# Shaping a nanobody against an acyl carrier protein

Our target is the acyl carrier protein from Tsukamurella.

Target sequence: MEESIREIVARHGRLTRAISEVAGGDDLYSLGLTSHAAVNVMLAIEDRFAIEFPDSDMSKNTFGTMDSIVATVHRLAG

Starting nanobody, numbered sequentially along the chain: QVQLQESGGGLVQAGGSLRLSCAASGNTFSIEIMGWYRQAPGKEREFVAAISRRGNTAYADSVKGRFTISRDNAKNTVYLQMNSLKPEDTAVYYCASGGGEYWGQGTQVTVSS

Structure prediction before any mutation:
């Protein structure tokens, strides 16, 4: 699960750092994630895991770190 | 490689409607997420709407309720239906794939008051 999410973030997140260098707690917005890139990441995750993010999980904090993304996907997929 | 061709732009009066089309060709993985962006003169390019292959959508707050993104996977074509247009919607509209990896050349939308 986490590896697939990291692949999605690498593809759609447009980060300034290689995903292998991103720790789970690193602030993704500080690494170049924009609001629209976060939307693309969200849509790709919804497609990959067949889930739907509710409006409550569409907050700016949900996509703030790899750890928060992974935790949210675990809860929704699971 | 992915090629994107926008069409449907033009001049329209405020309150009017336009429908943009984006024909995509190339690698299916690169068109998994498709979107529309726009850039007004002197401003940064901004997100408008995006749609996944399965049909999940997202919109910028400024266009919610007025714009509708859709896609026809059989034709590899993405559409943007723009209703209740405002002068503020005037921009060059770009189709994009793969989180901005591939872009079309853009189509001008001009909304007169």
């Amino acid at each position: 699960m986490e590896e697939s999410i990291r692949e999605i973030v690498a593809r759609h997140g447009r980060l300034t750092r290689a995903i292998s260098e991103v720790a789970g707690g690193d602030d993704l917005y500080s690494l170049g994630l924009t609001s629209h890139a976060a939307v693309n990441v969200m849509l790709a995750i919804e497609d990959r895991f067949a889930i739907e993010f509710p409006d409550s999980d569409m907050s700016k904090n949900t996509f703030g770190t790899m750890d928060s993304i992974v935790a949210t996907v675990h809860r929704l997929a699971g | 490689q992915v090629q994107l061709q926008e069409s449907g732009g033009g001049l329209v009066q405020a309150g009017g409607s336009l429908r943009l089309s984006c024909a995509a060709s190339g690698n299916t993985f690169s068109i998994e997420i498709m979107g529309w962006y726009r850039q007004a003169p002197g401003k940064e390019r901004e997100f408008v709407a995006a749609i996944s292959r399965r049909g999940n959508t997202a919109y910028a707050d400024s266009v919610k309720g007025r714009f509708t993104i859709s896609r026809d996977n059989a034709k590899n074509t993405v559409y943007l239906q723009m209703n209740s247009l405002k002068p503020e919607d005037t921009a060059v509209y770009y189709c994009a794939s793969g989180g901005g990896e591939y872009w079309g050349q853009g189509t001008q939308v001009t909304v007169s008051s």

Nothing here is measured in a lab: structures and outcomes alike are computed predictions.

## 1. R54L/T57K

We begin in the binder's CDR2, where R54 rests against target D47 and T57 grazes target L43. With R54L/T57K, predicted engagement improves over the starting design.

L54 still leans on D47 and adds a backbone hydrogen bond, while K57 stays marginal. Binder E32 gains a salt bridge to target R11, and binder N56 meets target E46. Perhaps the loop seats better, though we cannot separate the two mutations. Both stay in our running best.

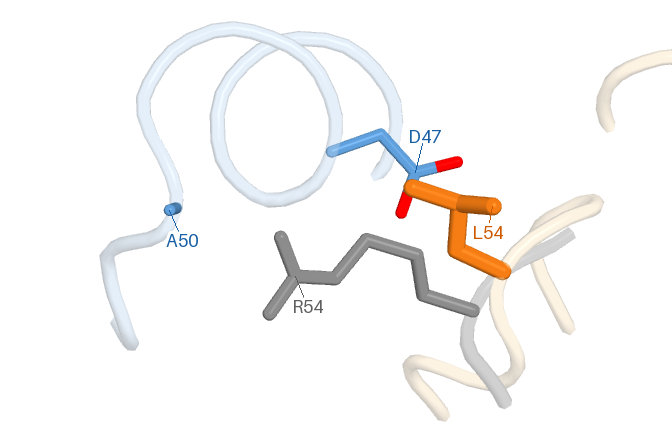
R54L beside target D47 and A50, with the old side chain gray, the new one orange and target residues blue. Only one of the repeated predictions is pictured each time, with dashes for its possible hydrogen bonds; the text counts only contacts that most of the models share.

## 2. I33L/S52A/R53K

In CDR1, I33 sits against target N40, L43 and A44. In CDR2, S52 hydrogen-bonds to target D47, which R53 only brushes. Swap in I33L/S52A/R53K and we expect a far weaker binder than the running best.

No reliable pose emerges. Alanine lacks serine's hydroxyl, and leucine branches differently from isoleucine, so either could spoil the fit.

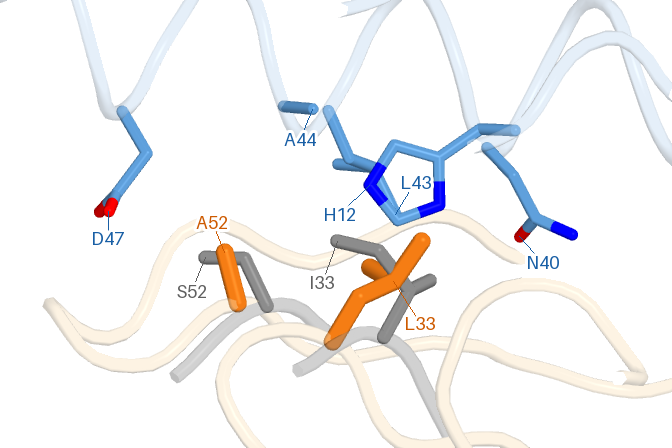
I33L and S52A with target H12, N40, L43, A44 and D47.

## 3. E32S/L54Y/N56I

Binder E32 pairs with target R11 and touches H12, though it lies near the like-charged D47. Binder L54 and N56 both hydrogen-bond to D47, and N56 also contacts E46. Build in E32S/L54Y/N56I, and the target is predicted to find a much looser partner.

The binder's placement becomes uncertain. Giving up a salt bridge and a polar amide together is a plausible cause.

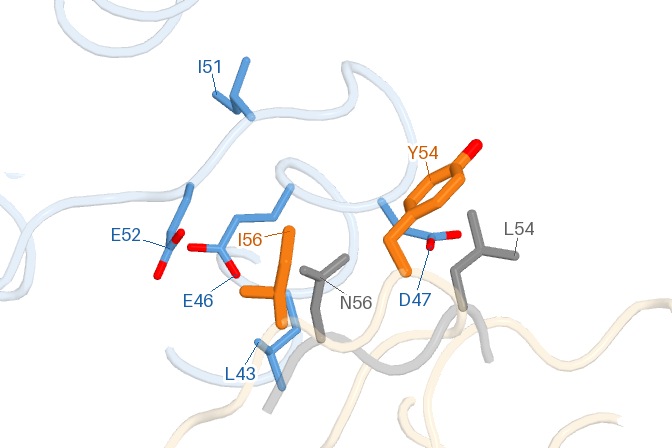
N56I and L54Y with target L43, E46, D47, I51 and E52.

## 4. S52R/L54G

Both binder positions hold target D47: S52 through a hydrogen bond, L54 through its backbone and by packing. The predicted call for S52R/L54G is a large loss.

We get no trustworthy complex. Arginine complements aspartate in charge, but may be too long for serine's place, and glycine removes the leucine's packing surface.

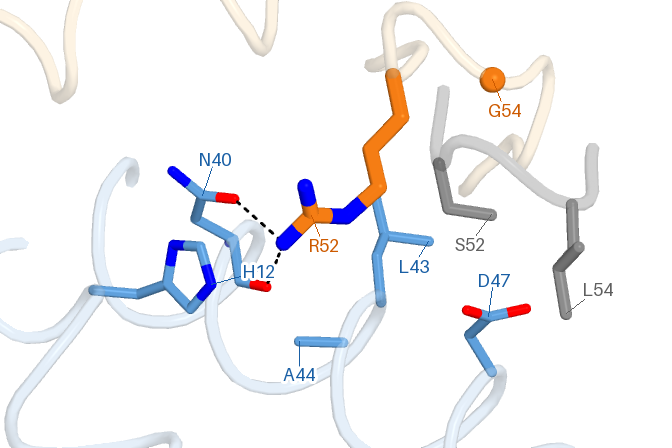
S52R and L54G with target H12, N40, L43, A44 and D47.

## 5. I33Y/L54R/E101D

Binder I33 lies on target N40, L43 and A44, and L54 on target D47. In CDR3, E101 skims target R14. With I33Y/L54R/E101D, the modelled interaction is badly undermined.

The pose is unresolved. Our starting design docks with R54, and E101 is peripheral, so suspicion falls on a bulky tyrosine pressed against the target helix.

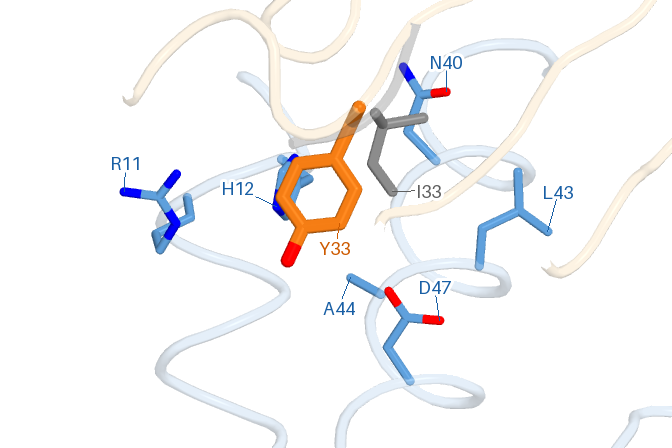
I33Y, laid onto the earlier pose, with target R11, H12, N40, L43, A44 and D47.

## 6. E32I/G100Y/E101R

Binder E32 contacts target R11 and H12. G100 lightly touches target R14, H36 and N40, and E101 reaches only R14. Under E32I/G100Y/E101R, predicted engagement falls far below the running best.

No dependable arrangement appears. The design gives up a salt bridge and puts a positive charge near R14, so electrostatics may be the trouble.

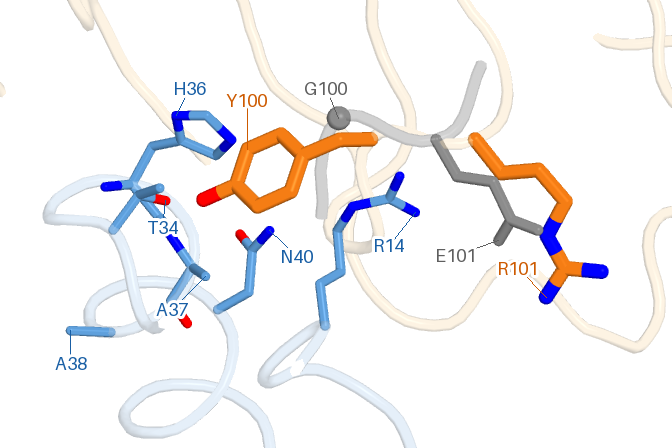
G100Y and E101R, laid onto the earlier pose, with target R14, T34, H36, A37, A38 and N40.

## 7. F29Y/E32Q/G99F

In CDR1, F29 brushes target R11, the salt-bridge partner of E32. In CDR3, G99 skirts target H12, R14, H36 and N40. Swap in F29Y/E32Q/G99F and the binder is expected to end up much weaker.

It finds no convincing pose. Glutamine cannot keep the salt bridge, and a phenyl ring may crowd the polar spot around position 99.

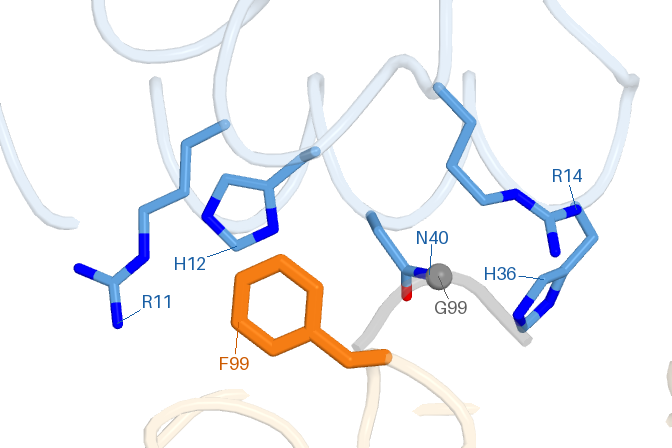
G99F with target R11, H12, R14, H36 and N40.

## 8. F29Y/S52T/L54W

Binder F29 has only a glancing contact with target R11, while S52 and L54 engage target D47. Given F29Y/S52T/L54W, the target is predicted to find a far looser partner.

The docking is uncertain. Threonine keeps a hydroxyl, but its extra methyl, or the large tryptophan nearby, may not fit around D47.

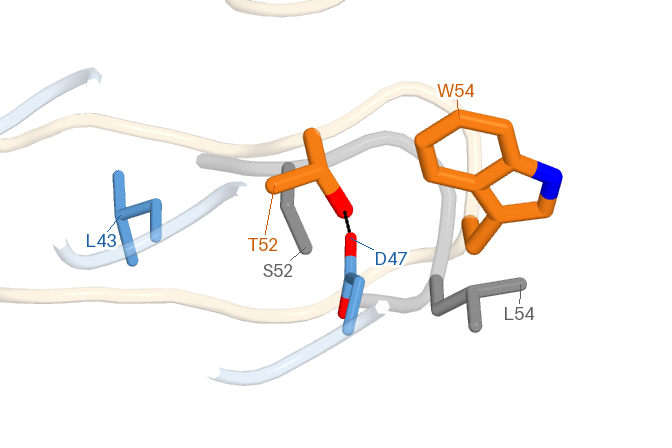
S52T and L54W with target L43 and D47.

## 9. G99D/G100F/E101L

These three CDR3 residues all graze target R14, and the glycines also skim H36 and N40, with G99 reaching H12. The predicted call for G99D/G100F/E101L is a gain.

F100 now packs against target R14, H36 and A37. D99 lightly touches R11, H12 and R14, and L101 makes no lasting contact. Binder F47, R53 and G98 gain backbone hydrogen bonds to target H36, D47 and H12, respectively. The ring plausibly covers surface that glycine leaves bare, though no mutation is tested alone. We carry all three forward.

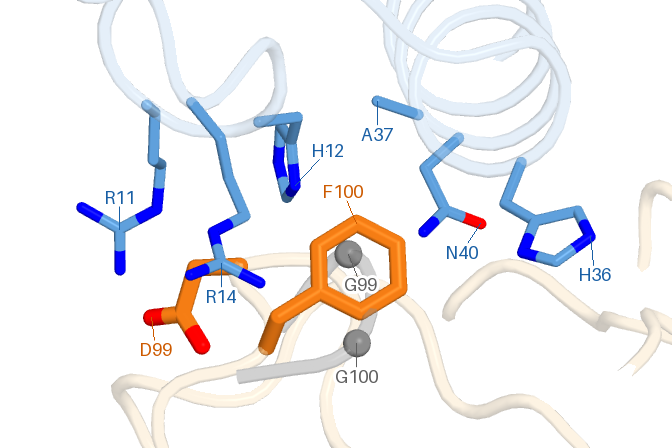
G100F and G99D with target R11, H12, R14, H36, A37 and N40.

## 10. E32I/K57T/A58F

Binder E32 now sits near the like-charged target D47. In CDR2, K57 brushes target L43 and A58 rests on it. With E32I/K57T/A58F, the modelled interaction is weakened.

I32 packs on D47, T57 stays marginal, and F58 spreads over target V39, M42, L43 and M58. Binder N56 gains a hydrogen bond to target E46, and D99 a salt bridge to target R11. However, binder F47 loses its hydrogen bond to H36, and R53 and N56 lose theirs to D47. Those losses may outweigh the added packing, so the running best stands.

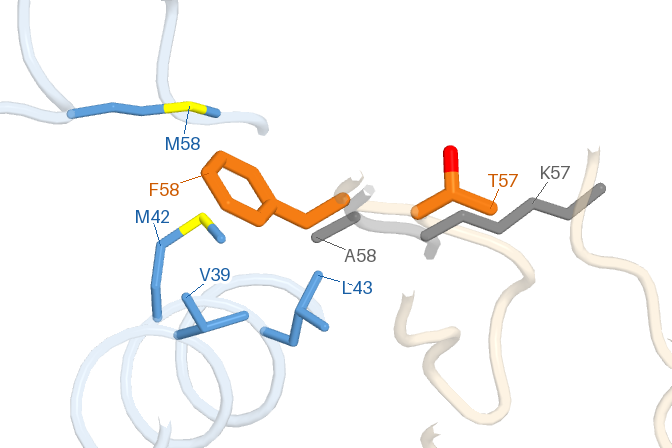
A58F and K57T with target V39, M42, L43 and M58.

## 11. I31V/A58K/G98N

I31, in CDR1, has no stable target contact. Binder A58 touches target L43, and the G98 backbone hydrogen-bonds to target H12 and N40. Under I31V/A58K/G98N, predicted engagement rises far above the running best.

K58 lies across target V39, M42, L43 and M58 and forms a salt bridge with E46. Lysine seems well suited here, with a greasy stem for the patch and a charged tip for its rim.

Neither V31 nor N98 holds the target, but binder D99 now hydrogen-bonds to H12, and framework K64 pairs with target D55. Some contacts go: binder I33 with A44, F47 packing with H36, and R53's hydrogen bond with D47. K58 is the likeliest contributor, and all three mutations join the running best.

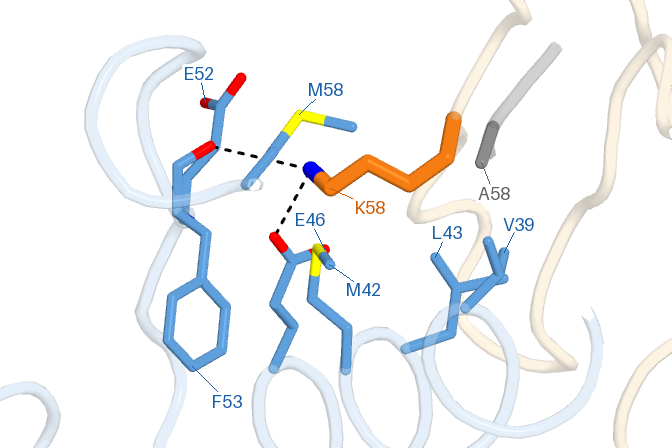
A58K with target V39, M42, L43, E46, E52, F53 and M58.

## 12. S52I/K58N/F100Q

Binder S52 bonds to target D47, K58 spans the hydrophobic patch and E46, and F100 covers target R14, H36 and A37. Swap in S52I/K58N/F100Q and we expect a much weaker binder.

No credible pose remains, probably because a hydroxyl, a long charged chain and an aromatic ring all disappear at once.

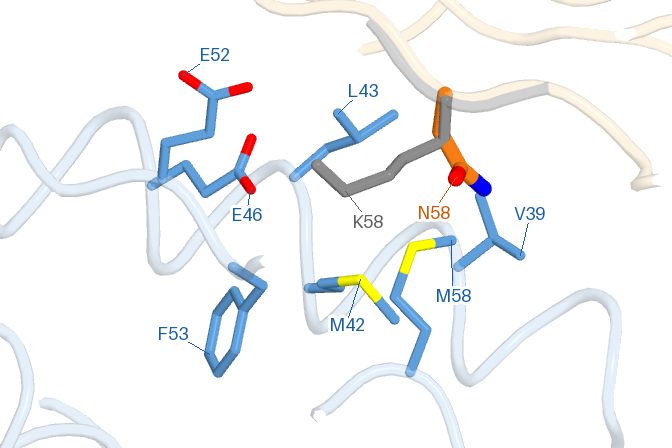
K58N, laid onto the earlier pose, with target V39, M42, L43, E46, E52, F53 and M58.

## 13. K58G/F100L

Binder K58 reaches target V39, M42, L43, M58 and E46, while F100 rests on target R14, H36 and A37. Engineer in K58G/F100L, and the target is predicted to find a far looser partner.

G58 merely grazes L43, with no salt bridge, and L100 keeps only H36. Both sites shrink, which suggests that reach and coverage matter, although we cannot apportion the loss.

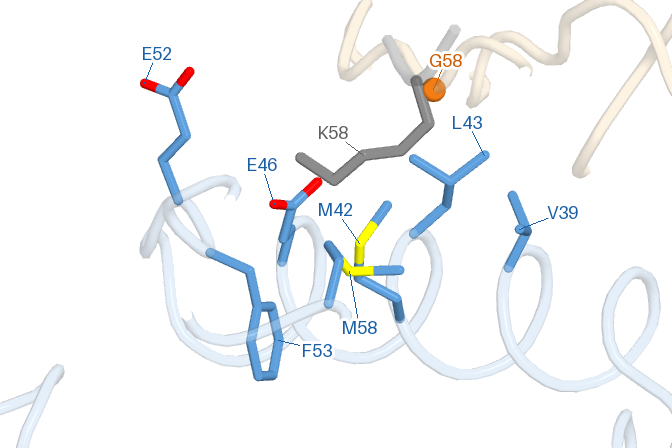
K58G with target V39, M42, L43, E46, E52, F53 and M58.

## 14. I33V/K58Y/D99G

Binder I33 contacts target N40 and L43, and K58 joins the hydrophobic patch to E46. D99 hydrogen-bonds to target H12 and N40 and, through its backbone, to R14. The predicted call for I33V/K58Y/D99G is a heavy loss.

V33 actually adds H12 and A44, Y58 still covers the patch, and a few contacts appear elsewhere. But the salt bridges to target E46 and D55 vanish, and G99 keeps only the backbone bond. Packing apparently cannot replace these polar links.

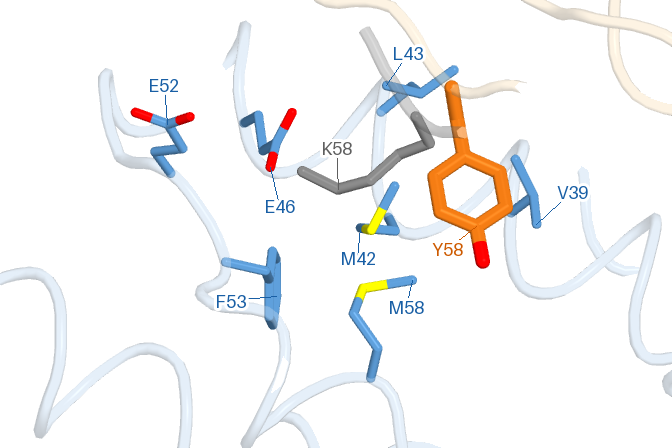
K58Y with target V39, M42, L43, E46, E52, F53 and M58.

## 15. S52A/K58Y/F100R

Here binder S52 holds target D47, K58 pairs with target E46, and F100 sits against target R14, H36 and A37. With S52A/K58Y/F100R, the modelled interaction is severely undermined.

We have no reliable pose. Since the previous design docks with Y58, the missing hydroxyl, or an arginine facing R14, may add to the damage.

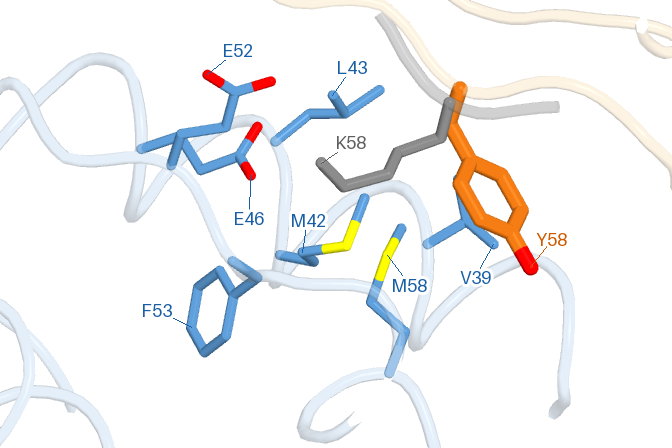
K58Y beside target V39, M42, L43, E46, E52, F53 and M58.

## 16. I51D/L54F/N56S

In CDR2, I51 skims target L43, L54 leans on target D47, and N56 touches E46 while hydrogen-bonding to D47. Under I51D/L54F/N56S, predicted engagement drops far below the running best.

The complex is poorly defined. Serine may be too short to reach D47, and aspartate at 51, a position that usually faces the nanobody's core, could unsettle the loop.

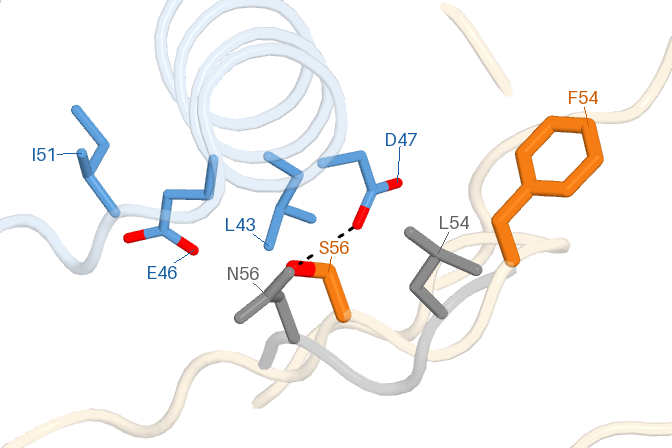
N56S and L54F with target L43, E46, D47 and I51.

## 17. E32R/I51V/D99E

Binder E32 and D99 both hydrogen-bond to target H12, D99 also holds N40 and R14, and I51 brushes target L43. Swap in E32R/I51V/D99E and the binder is expected to be far weaker.

Its placement is unreliable. Arginine brings positive charge toward target R11, and glutamate's extra carbon may misalign the bonds that aspartate makes.

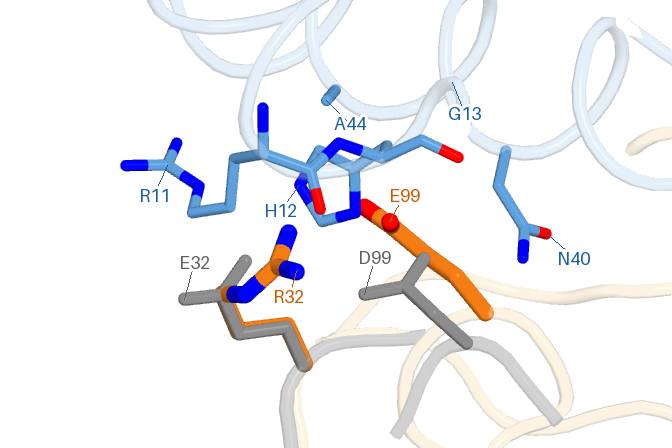
D99E and E32R, laid onto the earlier pose, with target R11, H12, G13, N40 and A44.

## 18. I33Y/A50K/D99N

Binder I33 meets target N40 and L43, A50 in CDR2 grazes target V39 and L43, and D99 links target H12, R14 and N40. Given I33Y/A50K/D99N, the target is predicted to find a much looser partner.

No clear pose forms. Two larger side chains may collide with the helix around L43, while asparagine removes a charge beside a basic patch.

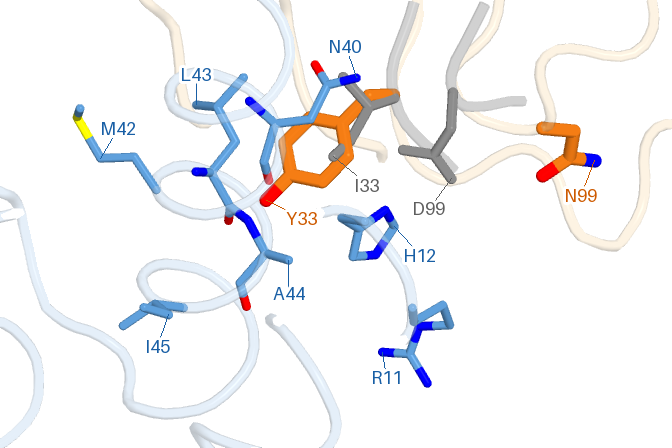
I33Y and D99N, laid onto the earlier pose, with target R11, H12, N40, M42, L43, A44 and I45.

## 19. I33T/S52V/R53S

Binder I33 lies against target N40 and L43, S52 hydrogen-bonds to target D47, and R53 only just reaches it. The predicted call for I33T/S52V/R53S is a large loss.

The docking is again unresolved. Threonine puts a hydroxyl near L43 while valine takes one away from D47, plausibly mismatching both sites.

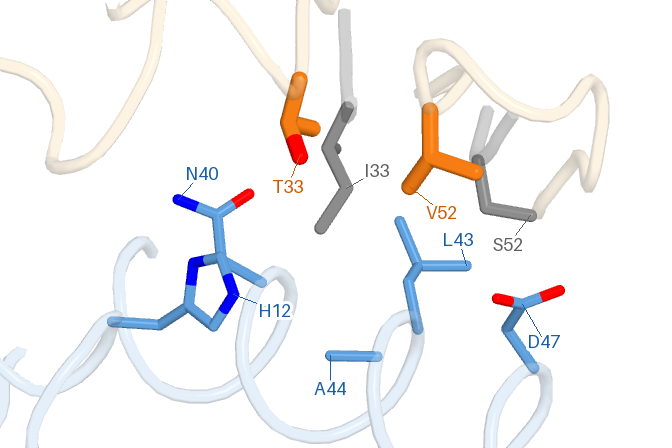
I33T and S52V with target H12, N40, L43, A44 and D47.

## What this target wants from a binder

Our overall best is design 11, carrying I31V/R54L/T57K/A58K/G98N/G99D/G100F/E101L. Its interface is confidently modelled, and it is predicted to bind far better than the start.

Final sequence: QVQLQESGGGLVQAGGSLRLSCAASGNTFSVEIMGWYRQAPGKEREFVAAISRLGNKKYADSVKGRFTISRDNAKNTVYLQMNSLKPEDTAVYYCASNDFLYWGQGTQVTVSS

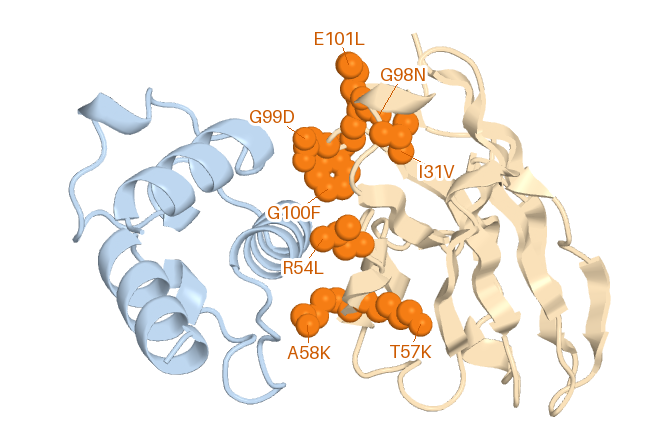
The whole final complex, with the target pale blue, the binder pale orange and side chains that differ from the start as orange spheres.

The predictions favor a binder that covers the target helix from H36 to D47 and fastens its edges with polar contacts. At binder position 58, they favor lysine, which covers target V39, M42, L43 and M58 while pairing with E46. In CDR3, they favor a short acid at 99 for target H12 and N40, and phenylalanine at 100 for R14, H36 and A37.

Around target D47, the preference is for small hydrogen-bonding residues, S52 and N56, with L54 packing alongside. Compact, hydrophobic I33 rests on target N40 and L43, and E32 bonds to target H12. The framework contributes too, with Y37 on target H36, F47 on V39 and K64 paired with D55.

The predictions disfavor replacing S52, putting bulk at 33 or aromatics at 54, placing arginine near target R11 or R14, and trading polar links for packing alone. Every design changes several residues, so these preferences remain inferences from combinations.